# A nanobody against a Rosenbergiella DUF3850 protein

An isoleucine on a helix near the target's C-terminus lies against leucine, tyrosine and tryptophan side chains of the starting nanobody. The site runs from this helix onto neighbouring strands of the target, a DUF3850 domain-containing protein from Rosenbergiella.

Target sequence: MAVIHELKINPEYFVEVKDGRKKAELRKADREFLRGDYLLLREWNGYRFDRQLPVKVTHILPVRDFIPGGDDWVIMSFRMVTLDDISEIISAKVNDAGESL

Starting nanobody: DVQLVESGGGLVQAGGSLRLSCAASGFTLGNYLMYWGRQAPGKGREWVSGITPEFGLKAYASSVKGRFTISRDNAKNTLYLQMNNLKPEDTALYYCVKYEPRVNARVPLSQLPEYWGQGTQVTVSS

Predicted starting complex, target first:
Amino acid sequence: MAVIHELKINPEYFVEVKDGRKKAELRKADREFLRGDYLLLREWNGYRFDRQLPVKVTHILPVRDFIPGGDDWVIMSFRMVTLDDISEIISAKVNDAGESL
Amino acid sequence: DVQLVESGGGLVQAGGSLRLSCAASGFTLGNYLMYWGRQAPGKGREWVSGITPEFGLKAYASSVKGRFTISRDNAKNTLYLQMNNLKPEDTALYYCVKYEPRVNARVPLSQLPEYWGQGTQVTVSS
Repeated sequence: MAVIHELKINPEYFVEVKDGRKKAELRKADREFLRGDYLLLREWNGYRFDRQLPVKVTHILPVRDFIPGGDDWVIMSFRMVTLDDISEIISAKVNDAGESL
Repeated sequence: DVQLVESGGGLVQAGGSLRLSCAASGFTLGNYLMYWGRQAPGKGREWVSGITPEFGLKAYASSVKGRFTISRDNAKNTLYLQMNNLKPEDTALYYCVKYEPRVNARVPLSQLPEYWGQGTQVTVSS
């Protein structure tokens, strides 16, 4: 079952994601990130949160495999959510993780 | 303070129409994933329709697709649900929900979005 990770992002990078030019994030893996998880990118302008944009993780690259000192870092590739993704997100919130049938 | 106030419910005959409103305060509605849910007597909650921030992508549960339309008016900070061709099975308490950024997709019912209103009752008679 997919998880949504809330990530702070600077306005400059938010715009690049929104416009389809930025498709990856470099983050410390202080929690488990998995392919198929969602990122909710929260625009932070230095004093308040503003816009939000959901994206879906399509690939995880462990940085440790390439760069010394990268043990806790990953590069997450992502795409914009589709209507099917939105349905999954909303239905999961209404129906808890315990919905079996 | 974040508040969501639903209105526009009522008693309507099958085949009729209603427009629900959700007036939001304390936040900019267009910046958040918002959705309508409903709960019929003796049944669990179900989602009805949602709208994304920014692009305004609109999603519908299969049971209402083609009959219901979600929309928002950012100038009035209000979310709408236009319900056409209503059926008795649409009878439920309807509520709007603000997606809370800290909620993940595998959340138990106890971790539902932080802000939702009291709801507005829709009753469809046959």

Numbering is sequential along each chain, without an antibody scheme. All structures and outcomes are computed, and none has been confirmed by experiment.

## The strand face and the helix

The predicted effect of Y99G is weaker binding. Tyr99, in the binder's CDR3, rests on target Leu40, whereas the glycine candidate finds no reliable pose. Removing the side chain probably leaves a gap and loosens the loop.

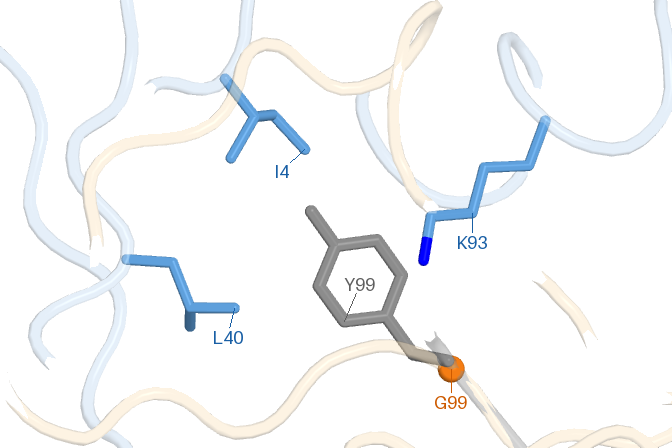
Y99G, laid onto the earlier pose near Ile4, Leu40 and Lys93, with the old side chain gray, the new one orange and target residues blue. Here and below, any dashes link polar atoms that lie close in one sampled model; the text counts only contacts that most of the models share.

Candidate P101I has lower predicted affinity than the starting design. Pro101 of CDR3 lies against target Glu6 and Arg42, and with isoleucine the placement becomes uncertain. Both proline and isoleucine are nonpolar, so proline's compact shape or backbone restraint may be what counts.

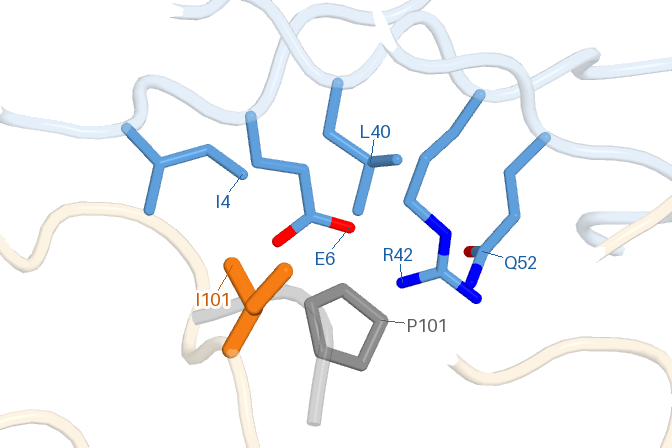
P101I beside target Glu6, Leu40 and Arg42.

With Y35H, predicted affinity falls. Tyr35 of CDR1 covers Ile90 and Val94 on the target helix; histidine yields no dependable pose. Its smaller, more polar ring is presumably a poorer cover for these hydrocarbon side chains.

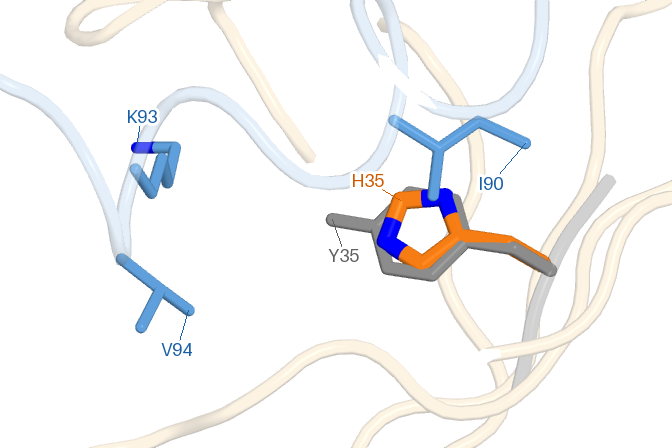
Y35H beside target Ile90, Lys93 and Val94.

The predicted effect of R102P is much stronger binding, making this the best design so far. The backbone hydrogen bond from CDR3's Arg102 to target Glu6 gives way to proline packing on that residue. Binder Tyr99 leaves target Leu40 for Ile89 and Ile90, hydrogen-bonding to the Ile89 backbone, while binder Leu33 loses Ile90. Proline may hold the loop in a shape that fits the site.

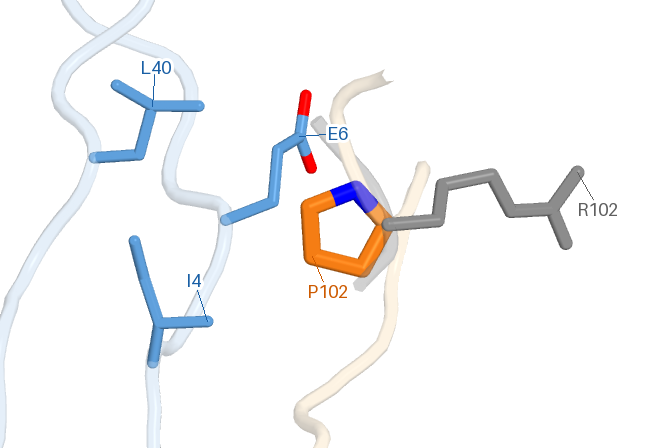
R102P beside target Ile4, Glu6 and Leu40.

## Between the first strand and the helix

Candidate L109N has far lower predicted affinity than the best design so far. Here CDR3's Leu109 pairs backbones with target Ala2 and nestles among Ala2, Ile4, Tyr38, Glu88, Ile89 and Ala92. Asparagine only grazes target Ala92, Lys93 and Asp96, and the binder shifts. A polar amide seems ill suited to this largely hydrophobic pocket.

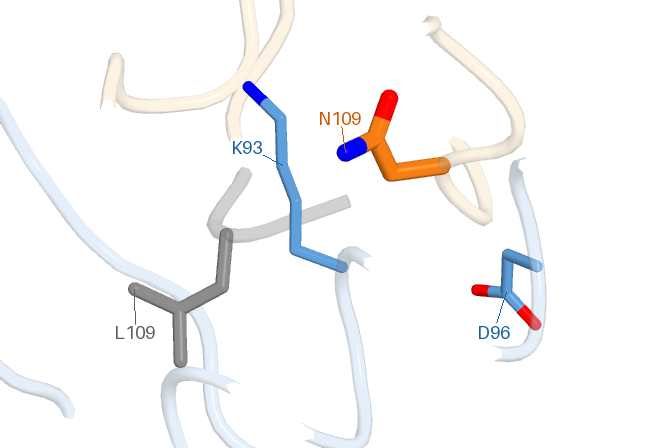
L109N near target Lys93 and Asp96, with the old binder laid onto the new pose.

With Y99L, predicted affinity rises, and the swap is kept. Tyrosine's hydrogen bond and packing at target Ile89 and Ile90 are replaced by leucine lying against Lys93. Elsewhere, binder Leu33 regains Ile90, Pro102 reaches Ile4 and Leu112 meets Lys93. Leucine may let its neighbours settle while supplying bulk that glycine lacks.

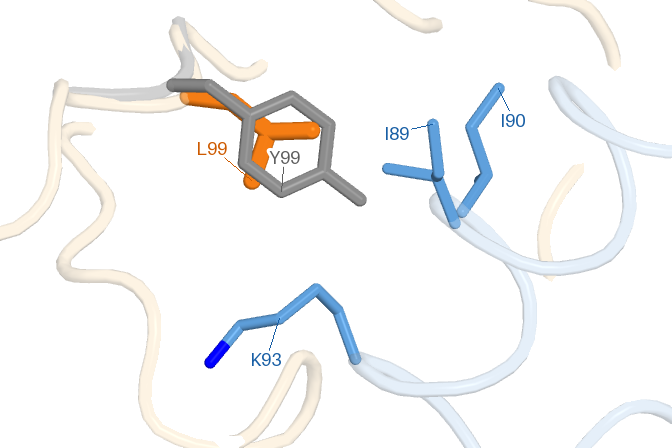
Y99L beside target Ile89, Ile90 and Lys93.

The expected effect of Y32G with L109F is much weaker binding. In CDR1, glycine all but loses Tyr32's contact with target Gln52. Phenylalanine keeps Leu109's backbone pairing but no longer touches target Glu88 or Ala92, and binder Ala105 loses its backbone bond to Glu6. The ring may fit the pocket poorly, though either swap could be responsible.

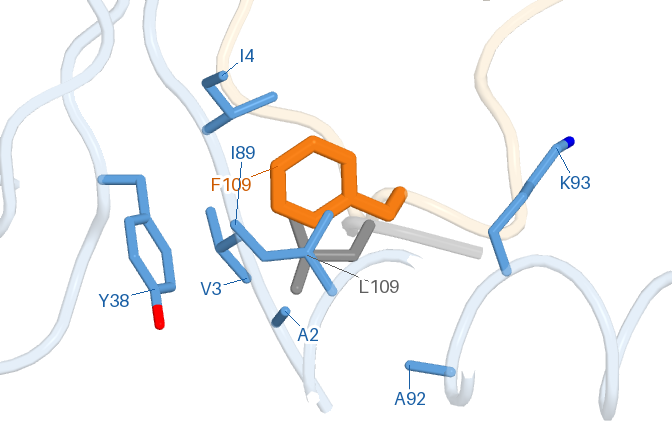
L109F, one of the paired swaps, among target Ala2, Ile4, Tyr38, Ile89 and Ala92.

The candidate combining Y32S and S110G has lower predicted affinity than the best design so far. Serine scarcely reaches target Gln52, where tyrosine rests, while glycine in CDR3 preserves Ser110's backbone hydrogen bond to target Lys93. Lost packing or a floppier loop could explain the drop; the pair does not separate them.

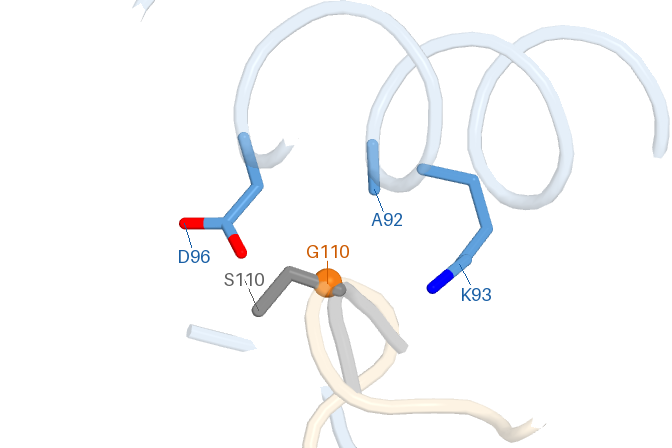
S110G, one of the paired swaps, beside target Ala92, Lys93 and Asp96.

With L112S, predicted affinity falls steeply. Leu112 of CDR3 lies on target Ile4 and Lys93. Serine keeps the backbone hydrogen bond to Lys93 and adds another, but gives up the packing, and binder Ala105 unpairs from target Glu6. The extra bond apparently cannot replace nonpolar contact.

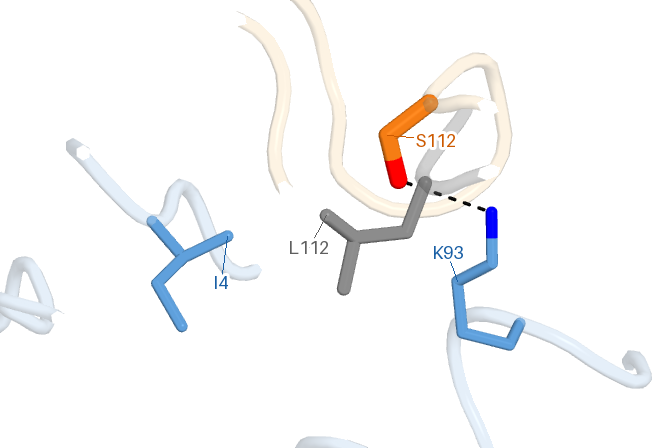
L112S beside target Ile4 and Lys93.

## The margins of the helix

E114Y is predicted to make binding neither stronger nor weaker, and is not kept. At this CDR3 position both glutamate and tyrosine lean on target Lys93, although binder Leu99 and Leu112 stop packing there after the swap. A negative charge seems dispensable.

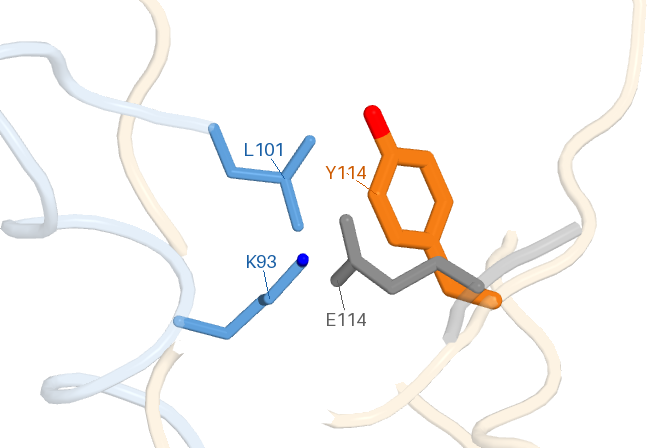
E114Y beside target Lys93 and Leu101.

Candidate L57K roughly matches the best design so far in predicted affinity, so leucine stays. Leu57 of CDR2 touches target Ile86, whereas lysine hydrogen-bonds to the backbone of target Val81. One interaction plausibly offsets the other.

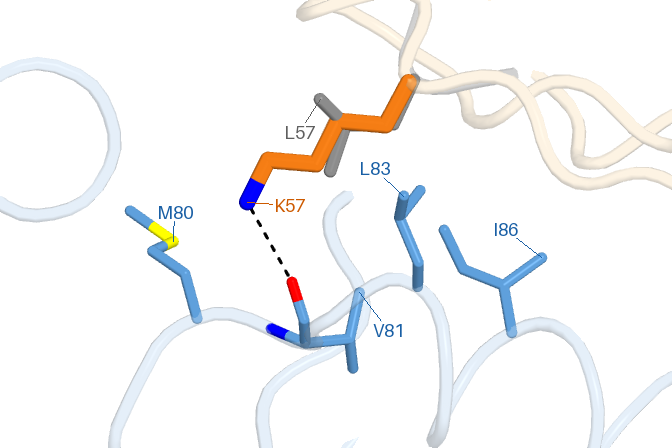
L57K near target Met80, Val81, Leu83 and Ile86.

## Across the strands and helices

With P102L, predicted affinity falls sharply. Pro102 sits on target Ile4 and Glu6, but leucine merely brushes Glu6. Backbone bonds from binder Ala105 to Glu6 and Val107 to Ile4 also disappear, suggesting that proline organizes CDR3 along this strand in a way hydrophobicity alone cannot.

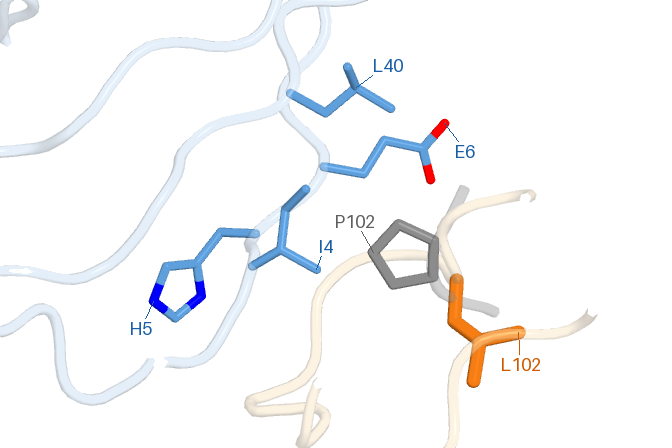
P102L beside target Ile4, His5, Glu6 and Leu40.

The computed effect of E54W is much weaker binding. Glu54 of CDR2 contacts target Phe14, Arg51 and Leu53 and forms a salt bridge with Arg51. Tryptophan retains only packing on Arg51, and binder Asn31 loses a hydrogen bond to target Asp50. Both added bulk and lost charge may contribute.

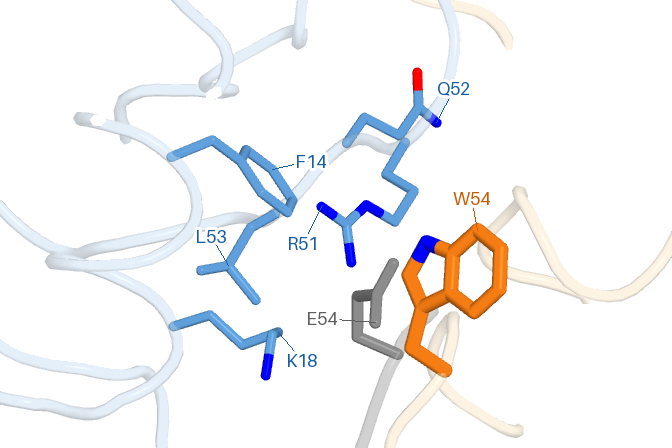
E54W among target Phe14, Lys18, Arg51 and Leu53.

Candidate L112E has far lower predicted affinity than the best design so far. Where leucine packs on target Ile4 and Lys93, glutamate gives no trustworthy pose. Despite the nearby lysine, this result, like serine's, points to a need for a nonpolar side chain.

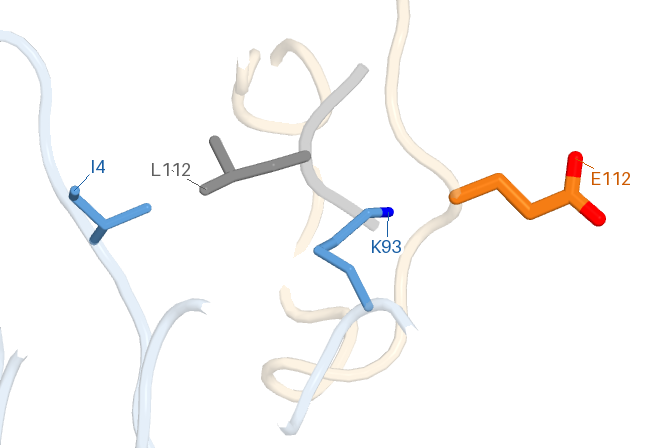
L112E, laid onto the earlier pose beside target Ile4 and Lys93.

With L33I and S110P together, predicted affinity rises, and both are carried forward. In CDR1, isoleucine maintains leucine's contact with target Ile90. Proline keeps serine's backbone bond to target Lys93 and adds packing on Met1, Ala92 and Asp96. That added surface is a plausible cause, but neither swap is tested alone.

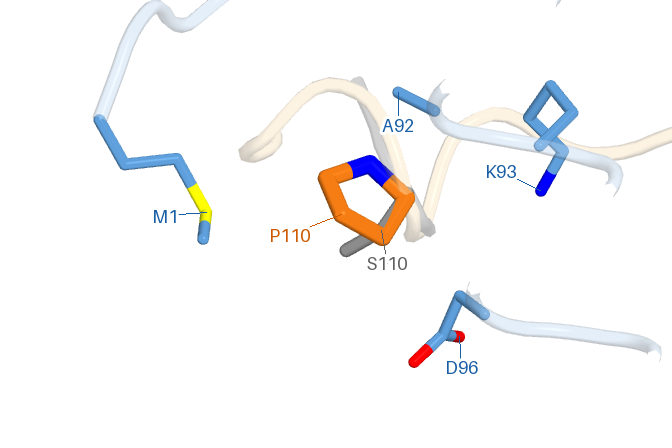
S110P, one of the paired swaps, among target Met1, Ala92, Lys93 and Asp96.

The predicted effect of P102R, restoring the original residue, is much weaker binding. Proline's contacts with target Ile4 and Glu6 vanish, arginine finds no lasting partner, and the pose moves. This again suggests that the loop depends on proline's constraint.

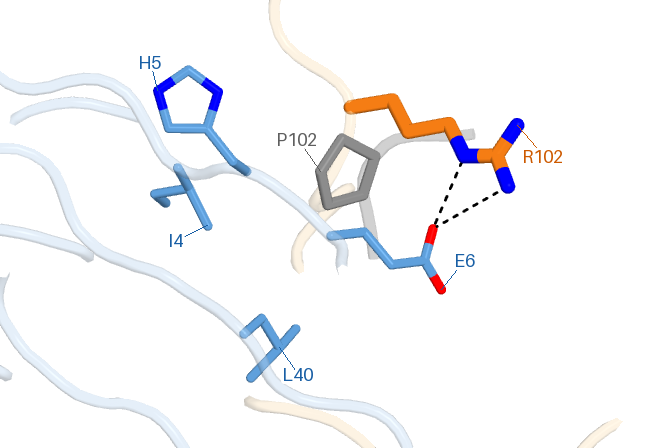
P102R beside target Ile4, His5, Glu6 and Leu40.

## What the site asks of a binder

The best design overall carries L33I, Y99L, R102P and S110P. Its modelled interface is confident, and it is predicted to bind far more strongly than the starting nanobody.

Final nanobody: DVQLVESGGGLVQAGGSLRLSCAASGFTLGNYIMYWGRQAPGKGREWVSGITPEFGLKAYASSVKGRFTISRDNAKNTLYLQMNNLKPEDTALYYCVKLEPPVNARVPLPQLPEYWGQGTQVTVSS

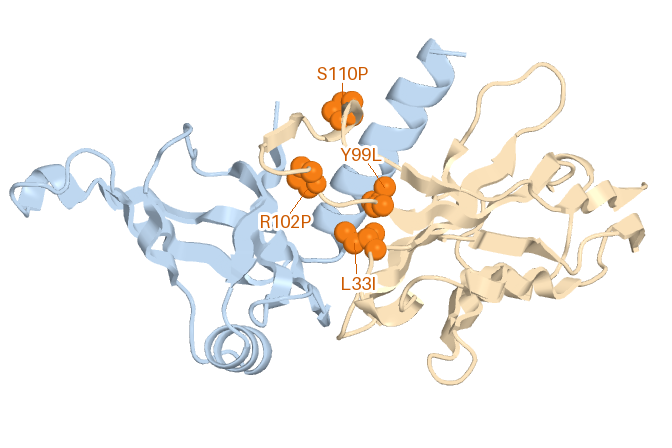
The final complex, with the target pale blue, the binder pale orange and side chains that differ from the start as orange spheres.

The predictions favor a constrained CDR3 that pairs backbones with the target's first strand and fills the space beside its helix with aliphatic side chains. On the binder, this means prolines at 101 and 102, leucine at 109 in the pocket lined by target Ile4, Tyr38 and Ile89, and leucines at 99 and 112 against target Lys93. Proline at 110 and isoleucine at 33 are favored as a pair.

Outside CDR3, the modelled interface uses binder Tyr35 and Trp47 to cover target Ile90 and Val94, and it favors glutamate over tryptophan at 54, beside target Arg51. Binder positions 57 and 114 tolerate the alternatives tried. The predictions argue against polar replacements at 109 and 112, glycine at 99, histidine at 35 and giving up proline at 101 or 102. Shrinking Tyr32 also looks unfavorable, though it is only tested alongside other swaps.